Engineer: The target is a bacterial UPF0175 family protein, with this sequence: MALSINIPADVETTLRLQFGASLENRAKEDLAAAWFSEGRISSRQAASLLGLSLFEAHAVLKQRGASLPMPISEVEADFASLRESRDS

The starting design is a 90-residue minibinder: MSEERREQLERLLEYSIWLAESGKIEPDYVIDVLEAIYEDARSGKISRAEAIRMVEEVLREADEFERYEGGRELKARIKEVAREILRRLR

The two are predicted to dock like this:
């Protein structure tokens, strides 16, 4: 199953001049970065979309300006919760 | 339930790796998640099969840590912990 998008000719021409043969790949990278940052896909799903390992995908996502979909303080609180459950 | 807990652990594992790669969180958090996965598999909070899958994935990716400052030591620690967990779960 494939996603297909219709791009108006003038927009496609502008982008093709900038990216050439890399346009399709750059579009995937930008989508993955946006969807990851919004919390809509996981790192594993982003890696699958890009055809990369987890580490390679993370590097690409960071190059495209992606951020974790939650603040680091929230991640740290989740780790504290993990540690407390181990003490019971 | 166990699916919600599995999703939480998998997310924390991925985020701990992302942050460790960026130098924004201590690498020990990756080890902490691996240990939590093991403990939850033992107590039945997540399935043994899912725990094995998550730990095997980390083991396959561990070599990539060599790309980062201090990553050689982190790679060795992750491999040691992951292999021990798999030995106990399998």
């Amino acid at each position: 199953m494939a996603l297909s998008i219709n791009i108006p000719a003038d927009v496609e021409t502008t982008l093709r001049l900038q990216f050439g043969a890399s346009l399709e790949n750059r579009a995937k990278e930008d989508l993955a970065a946006a969807w990851f940052s919004e919390g809509r896909i996981s790192s594993r799903q982003a890696a699958s979309l890009l055809g990369l390992s987890l580490f390679e995908a993370h590097a690409v996502l960071k190059q495209r300006g992606a951020s974790l979909p939650m603040p680091i303080s929230e991640v740290e609180a989740d780790f504290a919760s993990l540690r407390e459950s181990r003490d019971s | 339930m166990s699916e919600e807990r599995r999703e939480q652990l998998e997310r924390l594992l991925e985020y701990s790796i992302w942050l460790a790669e960026s130098g924004k969180i201590e690498p020990d958090y990756v080890i902490d998640v691996l240990e939590a996965i093991y403990e939850d598999a033992r107590s039945g909070k997540i399935s043994r099969a899912e725990a094995i899958r998550m730990v095997e994935e980390v083991l396959r990716e561990a070599d990539e840590f060599e790309r980062y400052e201090g990553g050689r030591e982190l790679k060795a620690r992750i491999k040691e912990v992951a292999r021990e967990i798999l030995r106990r779960l399998r």

Where do they meet?

Analyst: On a mostly helical target surface. The binder's first helix lies across target F36, H58, L61, K62 and the loop around L68. Its second helix faces target F79, L82, R83 and R86, and its third faces target R44, L54 and F55. All structures and effects on binding here come from computational prediction, not laboratory measurement.

Engineer: Each round alters the working design, the best one so far, and is compared with it. What happens with Y29E? This second-helix tyrosine rests against target F79 and R83.

Analyst: It is predicted to be neutral, so the tyrosine stays. The glutamate still touches F79 and forms a salt bridge with R83, which may offset the loss of the ring.

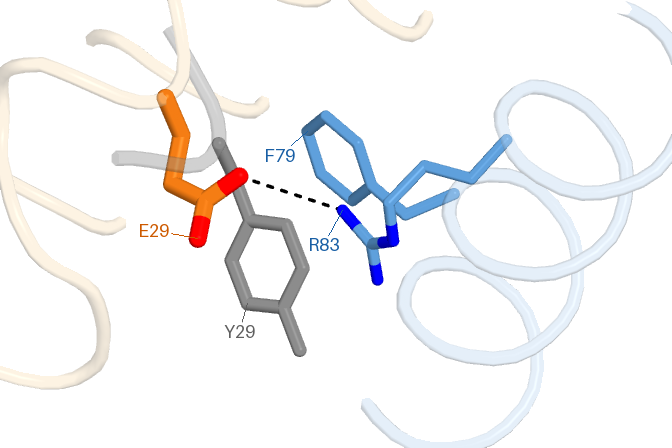
Y29E beside target F79 and R83, with the old side chain gray, the new one orange and target residues blue. In every panel, a dashed line is a polar contact in that particular model; the discussion ignores those that don't recur across predictions.

Engineer: And W18Y? The first-helix tryptophan nestles among target F36, H58, L61, K62, A66, S67 and L68, and its backbone hydrogen-bonds to K62.

Analyst: That is predicted to diminish binding sharply. Tyrosine keeps much of the packing and hydrogen-bonds to the backbone of A66, but loses the packing against A66 and S67 and the bond to K62. The pocket probably needs tryptophan's broader ring system.

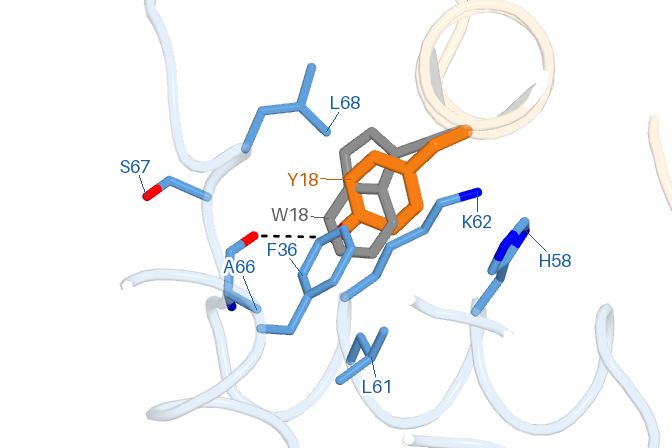
W18Y among target F36, H58, L61, K62, A66, S67 and L68.

Engineer: What about V58I, at a third-helix valine with no consistent target contact?

Analyst: It ranks about level and is not kept. Isoleucine makes no lasting contact either. Some contacts shift elsewhere, but the binder seems to accommodate the extra carbon.

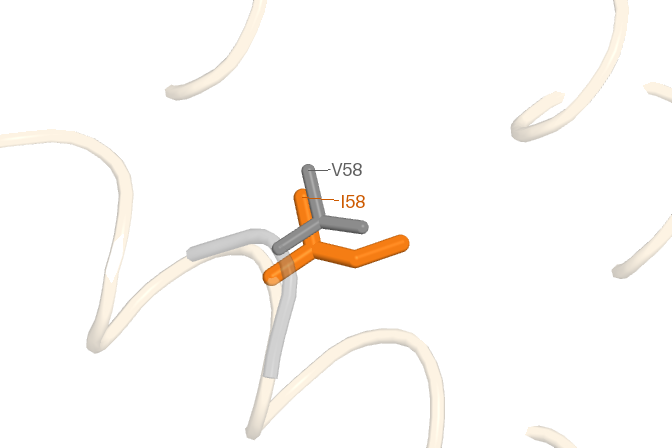
V58I, with no target residue near enough to draw.

Engineer: On the same helix, E64 leans on target F55. How does E64S fare?

Analyst: It underperforms in silico. Serine still touches F55, and binder E61 gains a hydrogen bond to target S53. Glutamate's longer chain may cover the ring better, and serine is also less favorable in a helix.

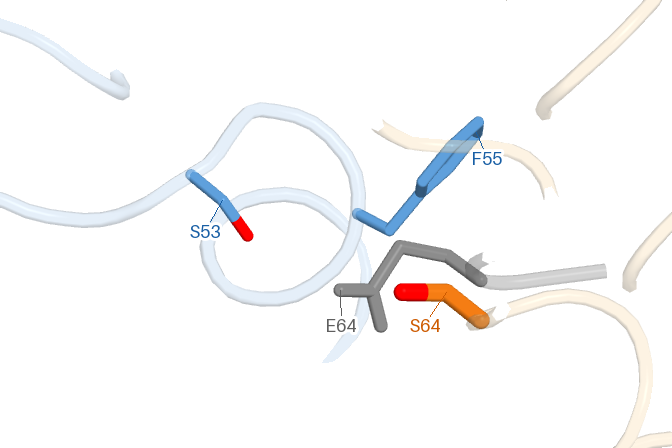
E64S near target S53 and F55.

Engineer: Take E14D. This first-helix glutamate touches target S43 and hydrogen-bonds to its backbone.

Analyst: The substitution is predicted to be harmless but no improvement, so E14 remains. Aspartate gives up the hydrogen bond, contacts target S43, R44 and L54, and forms a salt bridge with R44. That pairing may compensate for its shorter reach.

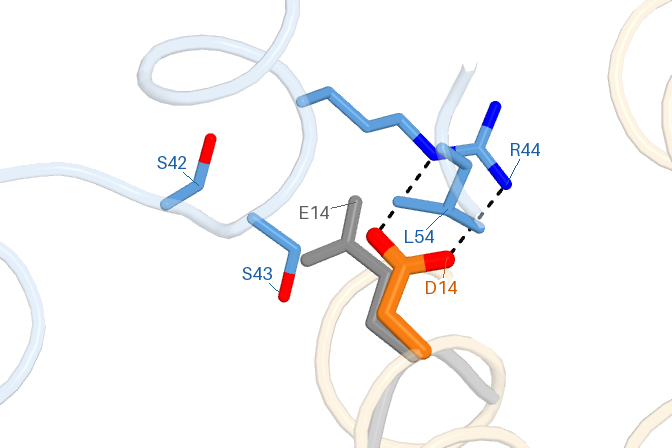
E14D beside target S42, S43, R44 and L54.

Engineer: What does E61K do? The third-helix glutamate lies against target L54 and F55 and hydrogen-bonds to the backbone of L54.

Analyst: It is predicted to be deleterious. Lysine preserves the packing but not the hydrogen bond. A carboxylate can accept a bond from a backbone NH, which lysine's charged tip cannot, and a positive charge may be unwelcome near target R44.

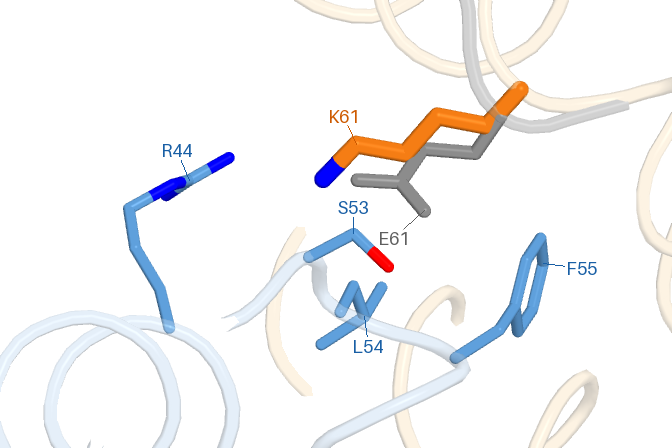
E61K with target R44, S53, L54 and F55.

Engineer: What if the glutamate at target S43 becomes alanine, in E14A?

Analyst: The design ranks lower. Alanine touches target L54 and F55 instead, and the hydrogen bonds from binder E21 to target H58 and binder E61 to target L54 disappear. Since aspartate is tolerated, an acidic group here may help seat the binder.

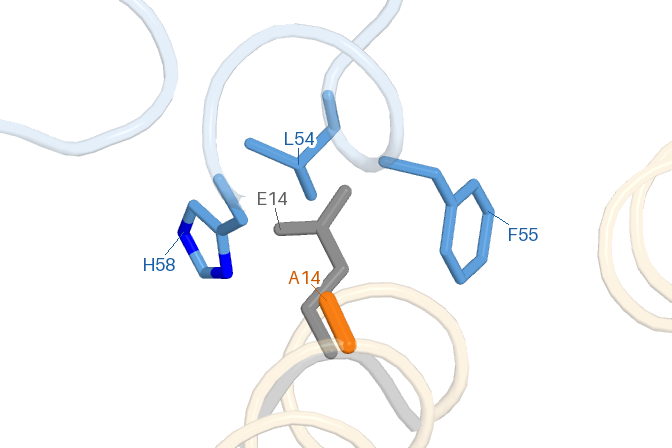
E14A near target L54, F55 and H58, with the old binder superimposed on the new pose.

Engineer: Binder K24 sits in the loop after the first helix and only grazes target I72. Does K24R matter?

Analyst: Its predicted effect is negligible, and lysine stays. Arginine forms a salt bridge with target E76, while binder E39 loses one with target R86 and binder E61 loses its contacts with target L54. The gains and losses may cancel.

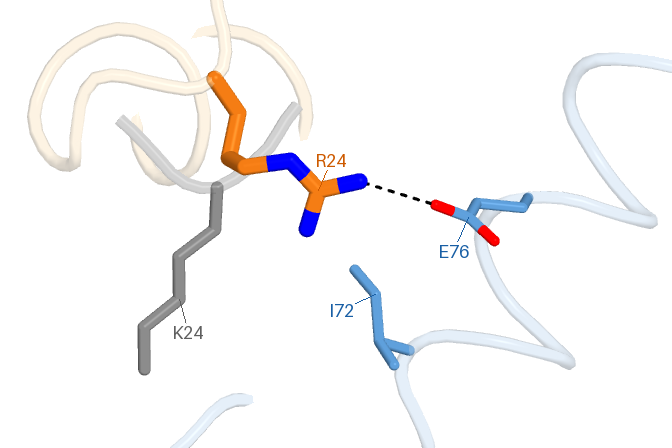
K24R near target I72 and E76.

Engineer: How about Y15R? That first-helix tyrosine lies across target L68, P69, M70 and V75.

Analyst: This is predicted to boost binding, and it enters the working design. Arginine keeps the contact with M70 and makes a salt bridge with target D78, while binder E14 pairs with target R44. A long chain with a charged tip plausibly suits a hydrophobic patch bordered by an acid.

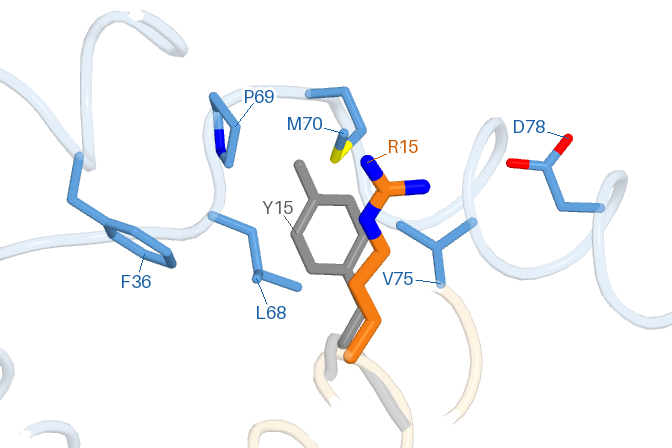
Y15R with target F36, L68, P69, M70, V75 and D78.

Engineer: With R15 in place, binder Y29 rests on target E76 and F79. What comes of Y29R?

Analyst: It ranks much the same and is not adopted. Arginine touches F79 and pairs with E76, but approaches the like charge of target R83. Binder D32 and E35 also lose their salt bridges to target R83 and R86. With opposite charges both nearby, the position seems to prefer neither sign.

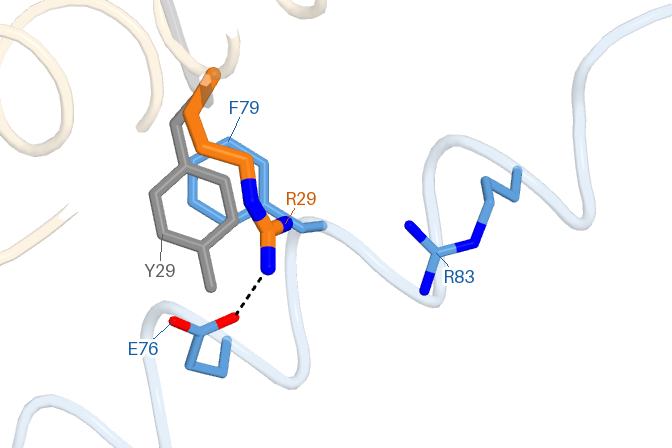
Y29R beside target E76, F79 and R83.

Engineer: At the end of the first helix, S22 hydrogen-bonds to target K62. What is the outcome for S22Y?

Analyst: It underperforms badly in silico. Tyrosine packs against target K62 and L68 and hydrogen-bonds to the backbone of A66. However, binder W18 loses its contact with target L61 and its backbone bond to K62, suggesting that the bulky neighbor disturbs its fit.

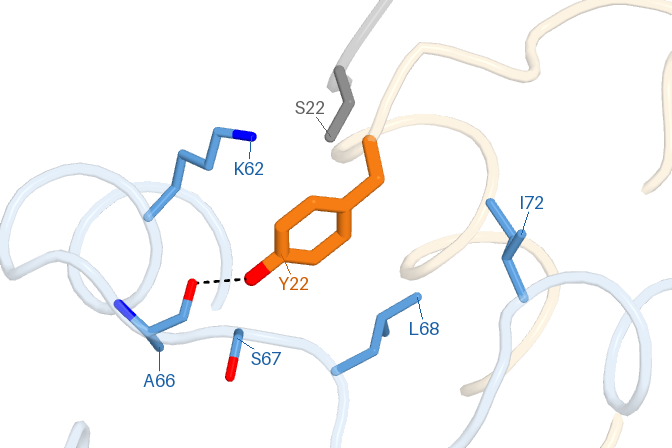
S22Y among target K62, A66, S67, L68 and I72.

Engineer: Binder E14 now touches target S43 and L54 and has a salt bridge with R44. And E14N?

Analyst: That is predicted to be harmful. Asparagine retains the contacts with S43 and L54 but cannot form the salt bridge. Aspartate, nearly the same shape, is tolerated in the earlier background, whereas alanine is not, so charge looks like the deciding feature.

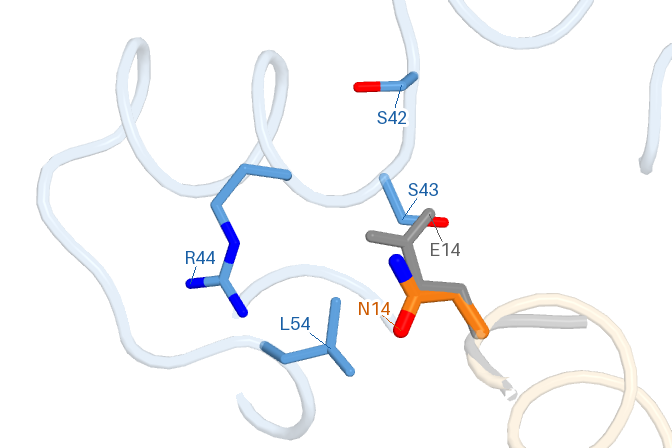
E14N beside target S42, S43, R44 and L54.

Engineer: In the loop after the third helix, Y68 just brushes target A59. What about Y68F?

Analyst: It outperforms the working design in silico and is carried forward with R15. Phenylalanine makes only slight contact with target F55, and binder K24 gains a salt bridge with target E76. Dropping the hydroxyl may suit a nonpolar neighbor, but these contacts do not clearly explain the gain.

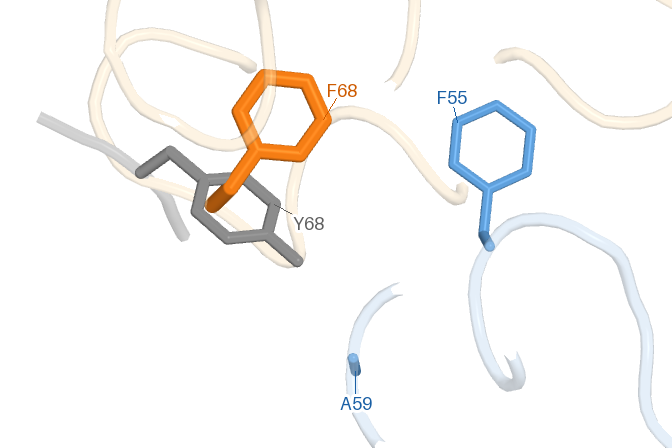
Y68F near target F55 and A59.

Engineer: In this design, binder R15 lies against target M70 and V75. How does R15A compare?

Analyst: It ranks far lower. Alanine touches target L68 and V75 but no longer reaches M70. Tyrosine and arginine both do, so side-chain length probably matters. The salt bridge to target D78 is already absent before this substitution, so its loss is not an evident explanation.

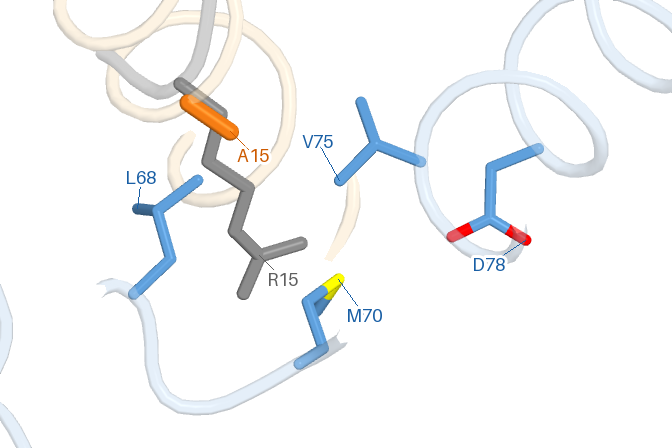
R15A with target L68, M70, V75 and D78.

Engineer: Binder Y29 currently packs against target E76 and F79 and hydrogen-bonds to E76. What does Y29P do?

Analyst: Predicted binding is diminished. Proline keeps only the contact with F79. Glutamate and arginine are both tolerated here, so the trouble may be proline's rigid backbone, or its lack of a polar tip to reach a charged neighbor.

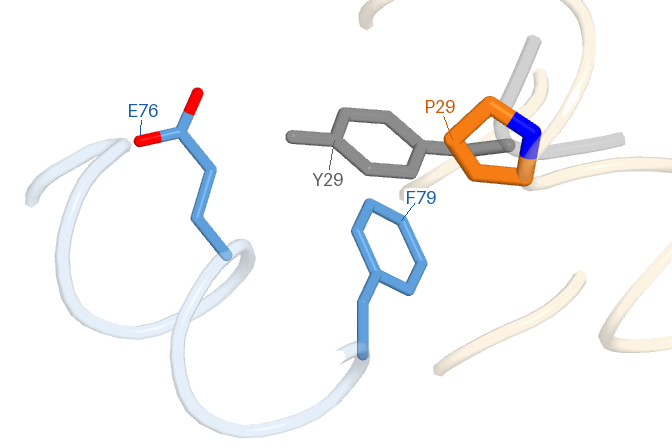
Y29P beside target E76 and F79.

Engineer: A turn along the second helix, V33 also sits against target F79. And V33L?

Analyst: The substitution is predicted to be strongly deleterious. Although larger, leucine only skims target F79 and L82, and binder Y29 loses its packing against target E76. Valine's compact, branched shape probably fits a space that leucine does not.

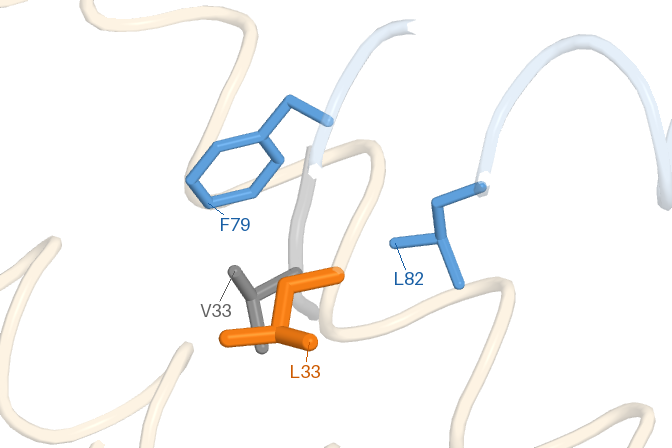
V33L near target F79 and L82.

Engineer: On the third helix, E57 forms a salt bridge with target R44. How does E57Q rank?

Analyst: Higher, so it joins R15 and F68 in the working design. Glutamine rests against R44, which now pairs with binder E61. Binder E14 trades its own salt bridge with R44 for packing and a hydrogen bond to the backbone of target S43. Removing one of several clustered acids may let the others settle more favorably.

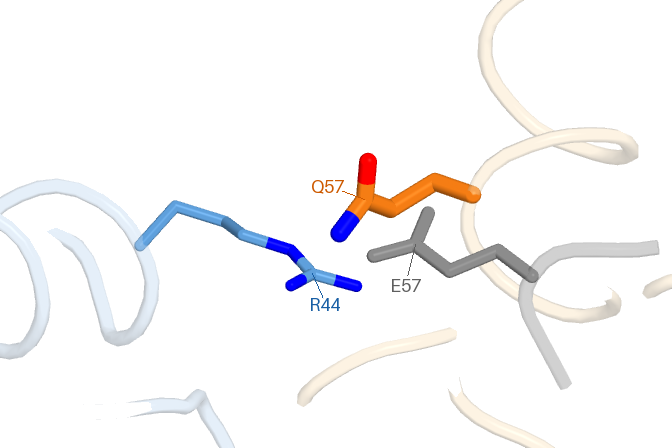
E57Q beside target R44.

Engineer: What about I17A? This first-helix isoleucine presses against target L54 and F55.

Analyst: It is predicted to be very harmful. Alanine touches only F55, and binder L12, Q57 and R67 lose their contacts with target D78, R44 and F55, respectively. New salt bridges from binder E10 and E14 to R44 apparently cannot replace the hydrophobic bulk.

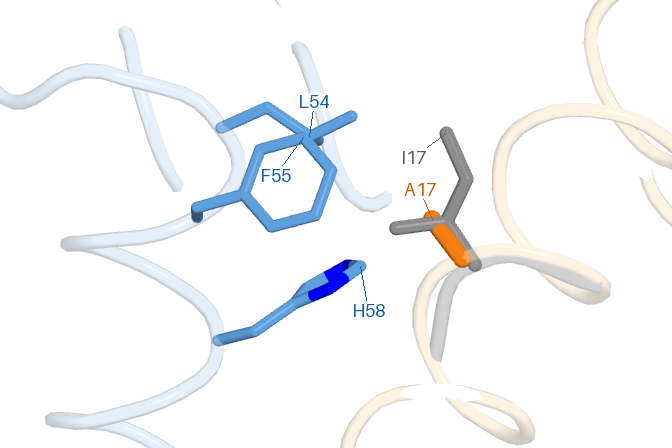
I17A with target L54, F55 and H58.

Engineer: Which design comes out best overall?

Analyst: The one carrying Y15R/E57Q/Y68F. It ranks far above the start, and its interface is predicted with confidence. Its sequence is: MSEERREQLERLLERSIWLAESGKIEPDYVIDVLEAIYEDARSGKISRAEAIRMVEQVLREADEFERFEGGRELKARIKEVAREILRRLR

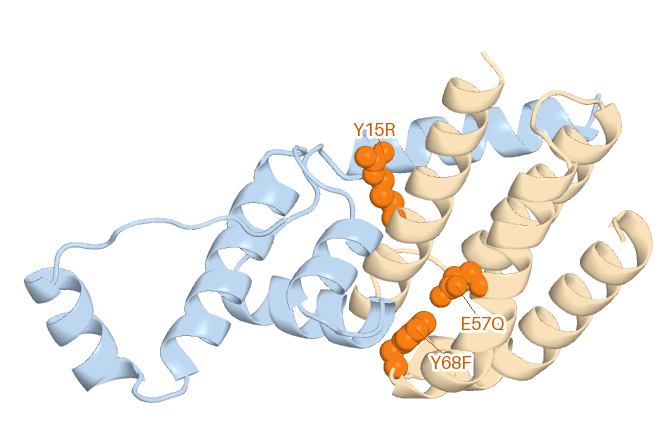
The final complex, with the target pale blue, the binder pale orange and side chains that differ from the start as orange spheres.

Engineer: So what does this target want from a binder?

Analyst: The predictions favor a closely fitted hydrophobic core. On the binder, that means tryptophan at 18 in the pocket around target F36, L61 and L68, isoleucine at 17 against target L54 and F55, and compact valine at 33 against target F79. Position 15 favors a long side chain over target M70 and V75, with arginine the best of those tried. Beside the tryptophan, position 22 favors a small serine that can bond to target K62.

Around target R44 and F55, the predictions favor an acid at binder position 14, glutamate at 61 and 64, neutral glutamine at 57 and phenylalanine at 68. Position 29 accepts tyrosine or either charge, while 24 and 58 tolerate the conservative substitutions tried.

They argue against shrinking 15, 17, 18 or 64, enlarging 22 or 33, removing the charge at 14, reversing it at 61, or placing proline at 29. An added salt bridge alone is no assurance of better predicted binding.